# Tuning a minibinder against a DUF1857 protein

The target, a DUF1857-domain-containing protein from Hypocreales (possibly one domain of it): MVIINLAFTAPINPAGVSPVLTEAQVWKGLQRKVRKAHEFVAPILKCEVISEEETETGTKVTRQVTFTDGARGDTDAVVKEIVHEFAPTRVDFRQPDGSNIYNIISVDEDGNLLMNYAFEWRHPELDTESEKAKEQREKYSKMAKVAVHGSIDTIRKLVKDGEL

The starting 68-residue minibinder: MSPEELEEELLEALEEAKEDAKNMSPEEKREAKAELIDILFDVYADNGEGFSFEIFQQFFEMINEVFQ

Structure prediction before any mutation:
Amino acid sequence: MVIINLAFTAPINPAGVSPVLTEAQVWKGLQRKVRKAHEFVAPILKCEVISEEETETGTKVTRQVTFTDGARGDTDAVVKEIVHEFAPTRVDFRQPDGSNIYNIISVDEDGNLLMNYAFEWRHPELDTESEKAKEQREKYSKMAKVAVHGSIDTIRKLVKDGEL
Amino acid sequence: MSPEELEEELLEALEEAKEDAKNMSPEEKREAKAELIDILFDVYADNGEGFSFEIFQQFFEMINEVFQ
């Protein structure tokens, strides 16, 4: 079994962007992503919230996400995820296979907001030193960069349009 | 290669895919779709500053439509 761990971080408000996002706006954007993932993640066709409950430590959202990944042989691949929100900074996504995704809003030492996505992908079929494991890690690195920038850009667009 | 040249190449690949898809089996469509999606991710990851996420989403939607 191989577990591929990686993370990607980008500034939320790089120089020259408009509007400048507040921490509260970014957090509301992530909450929207949890419930309307198809607006944020291009492979997702549909996102359905099955249940939502307050817990002692935050909010638990159970959702069903439909993907359009042709590589899986079926355009309606459906994934049920358990999502835990820890306002105002962290969202944890538990995958059905035991993999985990983390979305983290943090602040650098100059007070600038950063978006950090961390991933724990489980691959019981891969060998750590194999060429396939290396190829998969490279693919995940590119996907992480797309996911982080796509989320930031989508949140900024929603704020600009008055929808956040 | 510039982001504009990459965008033009993606559009040309999509036009060829539209024509080719008319004669593809469901399995051939799935494989071609997966290949174009991989290329699109590579292009965005390597050229994100010049290749906006909005353009990425537009191409992704076009790929899905071509291979439905």
């Amino acid at each position: 079994m191989v577990i591929i761990n990686l993370a990607f971080t980008a500034p939320i408000n790089p120089a020259g962007v408009s509007p400048v996002l507040t921490e509260a706006q970014v957090w509301k954007g992530l909450q929207r992503k949890v419930r309307k993932a198809h607006e944020f993640v291009a492979p997702i066709l549909k996102c359905e919230v099955i249940s939502e409950e307050e817990t002692e430590t935050g909010t638990k959202v159970t959702r069903q996400v439909t993907f359009t990944d042709g590589a899986r042989g079926d355009t309606d691949a459906v994934v049920k995820e358990i999502v835990h929100e820890f306002a105002p900074t962290r969202v944890d996504f538990r995958q059905p296979d035991g993999s985990n995704i983390y979305n983290i809003i943090s602040v650098d030492e100059d007070g600038n907001l950063l978006m950090n996505y961390a991933f724990e992908w489980r691959h019981p079929e891969l060998d750590t030193e194999s060429e396939k494991a290396k190829e998969q890690r490279e693919k995940y690195s590119k996907m992480a960069k797309v996911a982080v920038h796509g989320s930031i850009d989508t949140i900024r667009k929603l704020v600009k349009d008055g929808e956040l | 290669m510039s982001p504009e040249e990459l965008e033009e190449e993606l559009l040309e690949a999509l036009e060829e895919a539209k024509e080719d898809a008319k004669n593809m089996s469901p399995e051939e469509k799935r494989e071609a779709k997966a290949e174009l999606i991989d290329i699109l991710f590579d292009v965005y990851a390597d050229n994100g500053e010049g290749f906006s996420f909005e353009i990425f989403q537009q191409f992704f939607e076009m790929i899905n439509e071509v291979f439905q």

The binder approached the site with its second and third helices. On the target, a helix running from Lys139 to Thr154 lay near a stretch from His38 to Leu45 and a loop around Asp69. Binder Phe41, Tyr44, Phe53, Phe56 and Phe60 made the main nonpolar contacts, while binder Asp38 and Asp42 formed salt bridges with target Lys139 and Lys142.

Every structure and outcome here was computed, and none was measured in a laboratory. Each design was compared with its parent, the best design up to that point.

## The hydrophobic center and its borders

The first design changed phenylalanine 53 to valine, which greatly helped predicted binding. The phenylalanine, in helix 3, had rested on target Gly150, whereas the valine met target Val41, Asp153 and Thr154. Binder Lys33 gained a salt bridge with target Asp69, although binder Asp38 lost its own with target Lys139. The smaller side chain probably let the binder settle more snugly. This design became the parent.

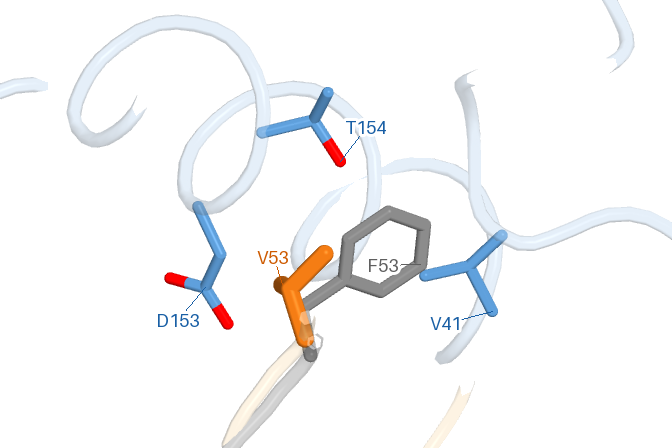
Phenylalanine 53 (old, gray) to valine (new, orange) beside target Val41, Asp153 and Thr154 (blue), with the old binder laid onto the new pose. Only one of the repeated predictions is pictured each time, with dashes for its possible hydrogen bonds; the description keeps to bonds found in a majority of the models.

Next came lysine 33 to aspartate with isoleucine 37 to methionine, a large predicted regression from the parent. The binder could no longer be placed reliably. In helix 2, Lys33 had paired with target Asp69, and Ile37 had grazed target Pro43 and Thr68. An aspartate facing Asp69 may have been repelled, though the methionine could also have contributed.

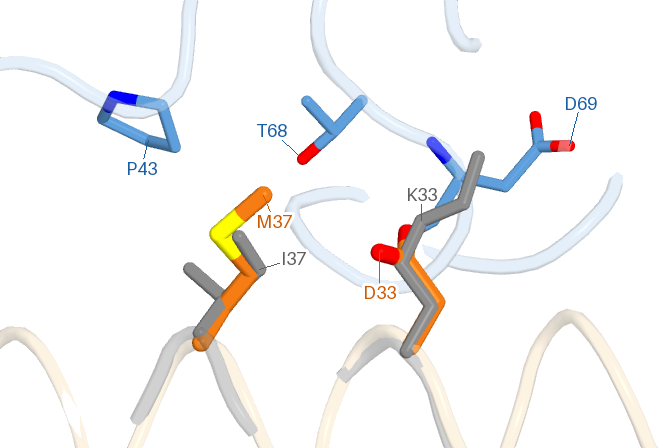
Lysine 33 to aspartate and isoleucine 37 to methionine, laid onto the parent's pose near target Pro43, Thr68 and Asp69.

The verdict on glycine 48 to valine was essentially unchanged predicted binding. The glycine, in the loop between helices 2 and 3, had no stable partner, while the valine reached target Lys145 and His149. The added contact brought no clear advantage, and the parent was kept.

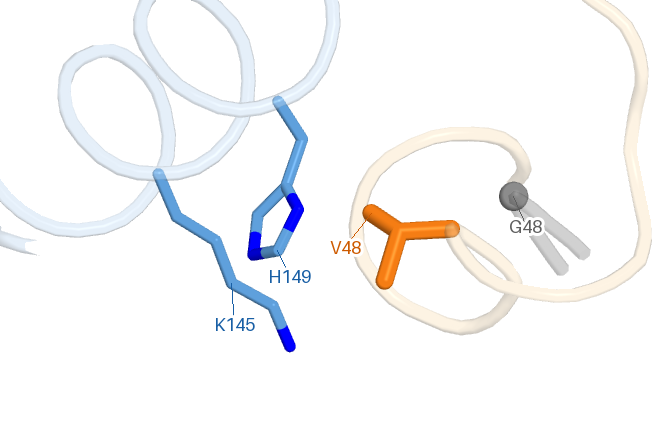
Glycine 48 to valine beside target Lys145 and His149.

For modelled binding, isoleucine 37 to tyrosine, phenylalanine 41 to tryptophan and glutamate 54 to leucine were together very harmful, leaving no dependable pose. Binder Phe41 had lain against target Val41, Ala42, Pro43 and Val146, and binder Glu54 against target Lys157. Enlarging two neighboring side chains on helix 2 may have crowded the interface, but no single substitution could be blamed.

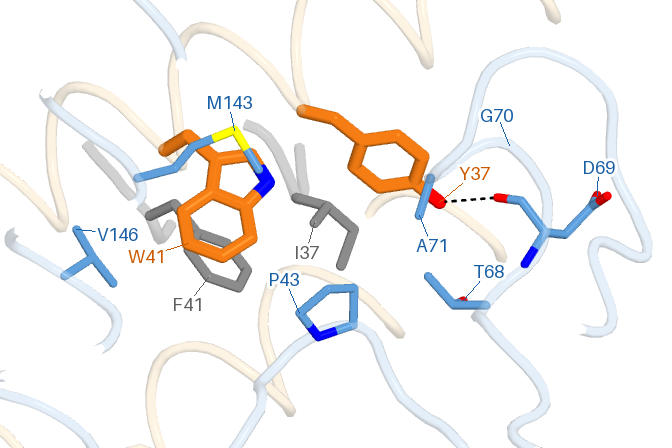
Phenylalanine 41 to tryptophan and isoleucine 37 to tyrosine, with target Pro43, Thr68 to Ala71, Met143 and Val146.

Changing phenylalanine 41 to methionine and tyrosine 44 to phenylalanine was predicted to make the binder bind much worse, again without a settled pose. Binder Tyr44 had touched target Val41, Val146 and Gly150 and hydrogen-bonded to Asp153. The pair removed both the hydroxyl suited to that bond and the rigid ring at position 41, and either loss might have mattered.

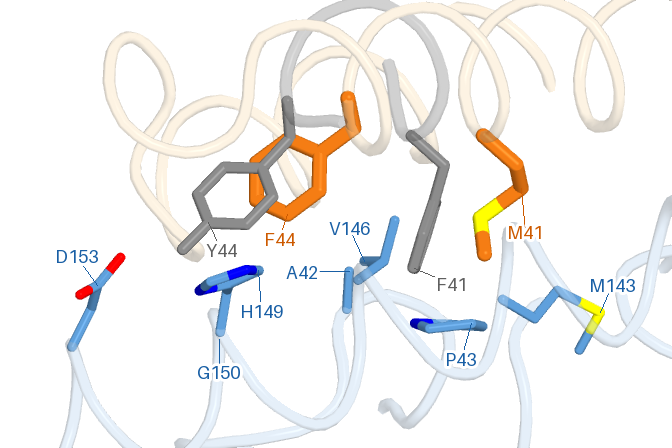
Phenylalanine 41 to methionine and tyrosine 44 to phenylalanine, with target Ala42, Pro43, Met143, Val146, His149, Gly150 and Asp153.

## Helix 3 and the polar rim

Consider phenylalanine 56 to glutamine with glutamine 57 to arginine, which helped predicted binding. Position 56 traded target Val41 for Ala42. Binder Gln57 had hydrogen-bonded to the backbone of target Glu39 and Phe40; the arginine instead bonded to the backbone of His38, Val41, Ala42 and Ile44. Arginine can donate hydrogen bonds to several carbonyl oxygens at once, a plausible source of the gain, though it was not tested alone.

The pose also shifted, bringing binder Ile37 against target Gly70 and Ala71 and drawing binder Phe41 and Tyr44 away from target Val41. Both substitutions were carried forward.

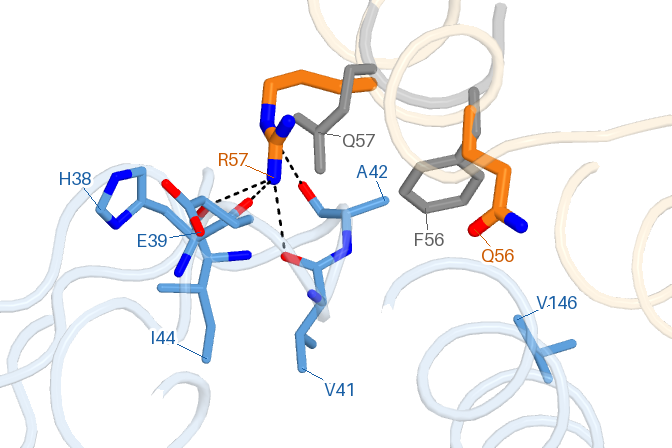
Glutamine 57 to arginine and phenylalanine 56 to glutamine near target His38, Glu39, Val41, Ala42, Ile44 and Val146, with the old binder laid onto the new pose.

Glycine 48 to valine, tried on this parent, gave no appreciable predicted change. The valine again lay against target Lys145 and His149, suggesting that this edge accepted a side chain without rewarding it much. It was not retained.

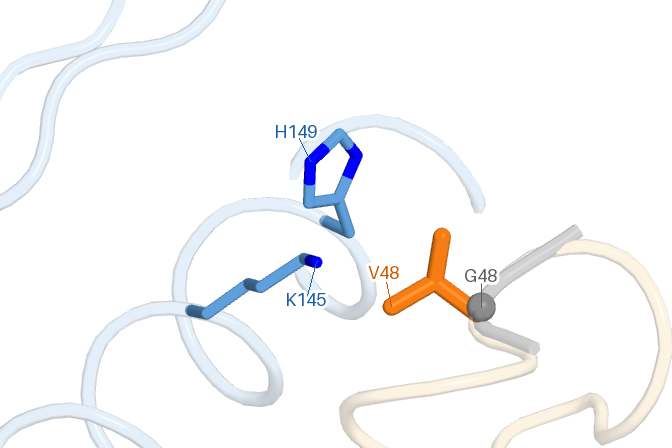
Glycine 48 to valine with target Lys145 and His149.

The verdict on alanine 34 to leucine, aspartate 38 to glutamate and glutamine 56 to methionine was sharply reduced predicted binding. No reliable pose emerged. Binder Ala34 had touched target Gly70, Asp38 had regained its salt bridge with target Lys139, and Gln56 had met target Ala42. Glutamate preserved the charge but lengthened the reach, which may have spoiled the fit, although the cause remained unresolved.

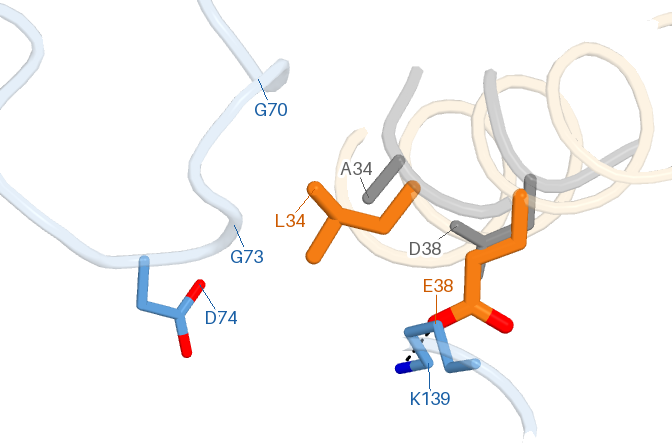
Alanine 34 to leucine and aspartate 38 to glutamate, with target Gly70, Gly73, Asp74 and Lys139.

For modelled binding, phenylalanine 60 to tyrosine was harmful. Both rings sat against target Ala42 and Pro43, but with tyrosine, binder Phe41 lost target Pro43, Val53 lost target Gly150, and Arg30 lost a salt bridge with target Asp74. The hydroxyl presumably fitted poorly beside this nonpolar patch and nudged the binder. Phenylalanine stayed.

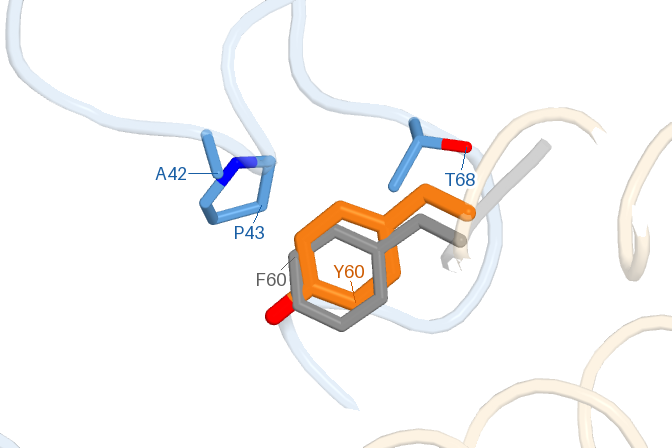
Phenylalanine 60 to tyrosine beside target Ala42, Pro43 and Thr68.

## The aromatic face of helix 2 and its surroundings

Changing lysine 33 to methionine, phenylalanine 41 to tryptophan and asparagine 64 to alanine was predicted to make the binder bind better. Met33 gave up the salt bridge but lay along target Asp69 and Gly70. Trp41 kept the phenylalanine's partners, target Pro43, Met143 and Val146, perhaps covering them more fully. Ala64 lost the hydrogen bond to target Thr68 and only brushed Asp69.

The credit could not be divided, but neither polar link was indispensable, and tryptophan's earlier failure evidently depended on context. This design became the parent.

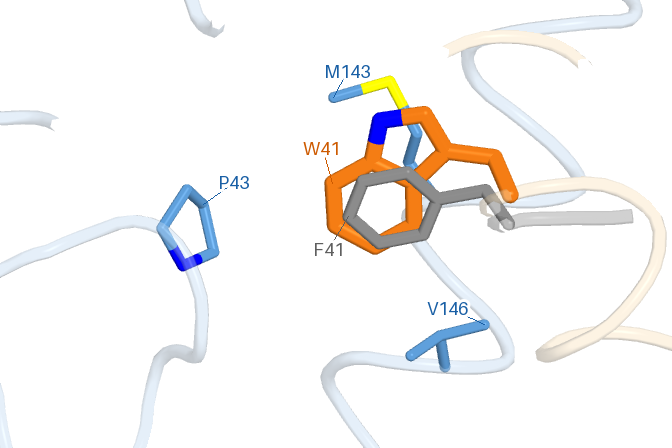
Phenylalanine 41 to tryptophan against target Pro43, Met143 and Val146.

Now take tyrosine 44 to phenylalanine, glycine 48 to valine and glutamate 61 to isoleucine, which together helped predicted binding. Phe44 kept target Val146, and the hydroxyl it shed no longer had its bond to target Asp153. Val48 met target Lys145 and His149 as before. Ile61 replaced a charged side chain against target Leu45 with a nonpolar one, a more natural match. Since valine alone had twice been neutral, the other substitutions were likelier contributors. All three were carried forward.

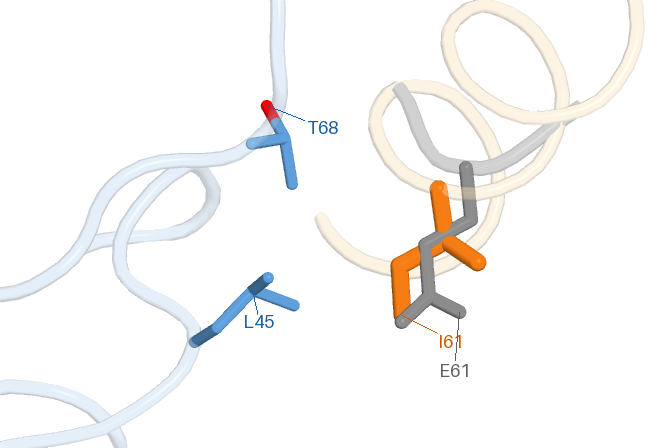
Glutamate 61 to isoleucine beside target Leu45 and Thr68.

## Helix 3 and the edges of the site

Valine 53 to tryptophan was a predicted regression from the parent. The valine had nestled among target Phe40, Ala42 and Gly150, whereas the tryptophan met Glu39 and Phe40. Like the original phenylalanine, it was probably too bulky for this spot.

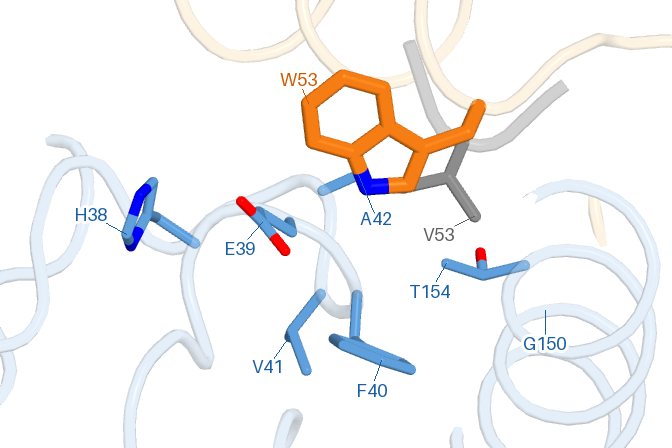
Valine 53 to tryptophan, with target His38 to Ala42, Gly150 and Thr154.

The verdict on alanine 34 to leucine, glutamate 49 to glycine and glutamine 58 to glutamate was roughly unchanged predicted binding. None of the original residues had a stable target partner in this parent. Leu34 reached target Gly70 and Gly73, Gly49 skimmed target Asp153, and Glu58 made no lasting contact. Binder Val53 lost target Gly150, possibly offsetting any gain. The parent was kept.

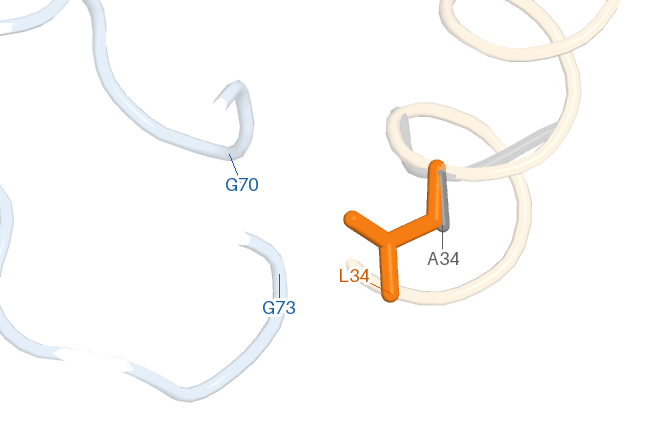
Alanine 34 to leucine beside target Gly70 and Gly73.

For modelled binding, aspartate 38 to proline, valine 53 to leucine and isoleucine 61 to proline were very harmful. Pro38 lost the salt bridge with target Lys139, Leu53 lost target Gly150, and Pro61 lost target Leu45. The pose shifted, and binder Arg57 let go of the backbone of target Ile44. Proline lacks the amide hydrogen a helix needs, so distortion of both binding helices was a likely cause, obscuring leucine's own effect.

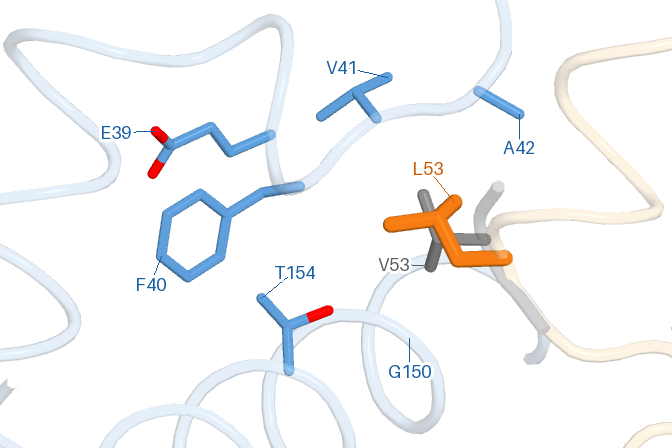
Valine 53 to leucine, with target Glu39 to Ala42, Gly150 and Thr154.

Changing isoleucine 39 to valine and glutamate 49 to glycine was predicted to make the binder bind about the same. Binder position 39 had no lasting target contact with either residue, and Gly49 again only skimmed target Asp153. Both positions seemed peripheral, and neither substitution was kept.

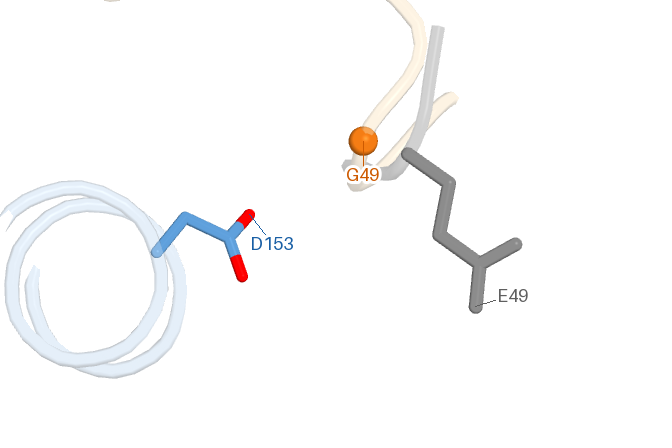
Glutamate 49 to glycine near target Asp153.

Consider tryptophan 41 to phenylalanine with isoleucine 61 to histidine, which hurt predicted binding. The smaller ring kept target Met143 and Val146 but lost Pro43, and the more polar histidine only grazed target Leu45 and Thr68. Both thinned the nonpolar contact, so either could have been responsible. The parent was kept.

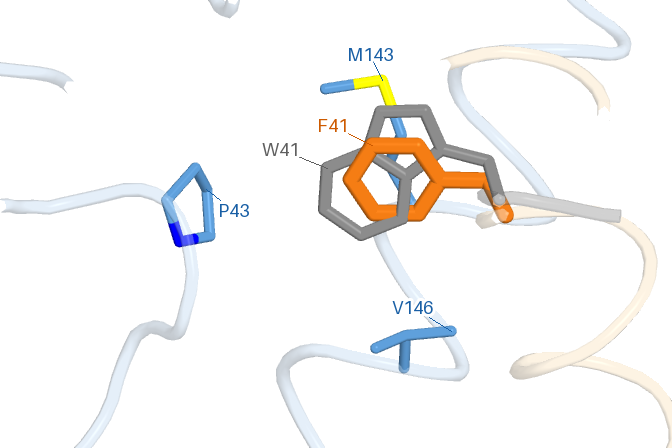
Tryptophan 41 to phenylalanine with target Pro43, Met143 and Val146.

## What the target wants

The best design was the one that introduced Phe44, Val48 and Ile61. It was predicted to bind far better than the starting binder, with a confidently modelled interface.

Its sequence: MSPEELEEELLEALEEAKEDAKNMSPEEKREAMAELIDILWDVFADNVEGFSVEIQRQFFIMIAEVFQ

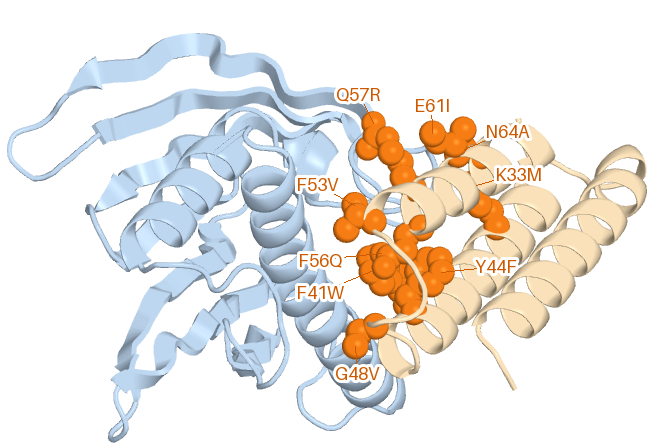
The whole final complex, with the target pale blue, the binder pale orange and the side chains that differ from the start as orange spheres.

The predictions favored a nonpolar center with carefully sized side chains. The clearest single lesson was a compact valine at binder position 53, among target Phe40, Ala42 and Gly150. Binder Phe60 suited target Ala42 and Pro43. With support only from combined substitutions, the predictions also favored tryptophan at 41 over target Pro43, Met143 and Val146, phenylalanine at 44 on target Val146, isoleucine at 61 on target Leu45, and methionine at 33 along the target's Asp69 loop.

Around that center, the favored design used Arg57, introduced with Gln56, to hydrogen-bond to the target backbone at His38 and Ile44. It also kept binder Asp38 and Asp42 opposite target Lys139 and Lys142. Extra contacts from binder positions 34 and 48 showed little benefit of their own.

The predictions disfavored large aromatics at binder position 53 and a hydroxyl on the ring at 60. Less certainly, they argued against an acidic residue facing target Asp69 and against proline within either binding helix.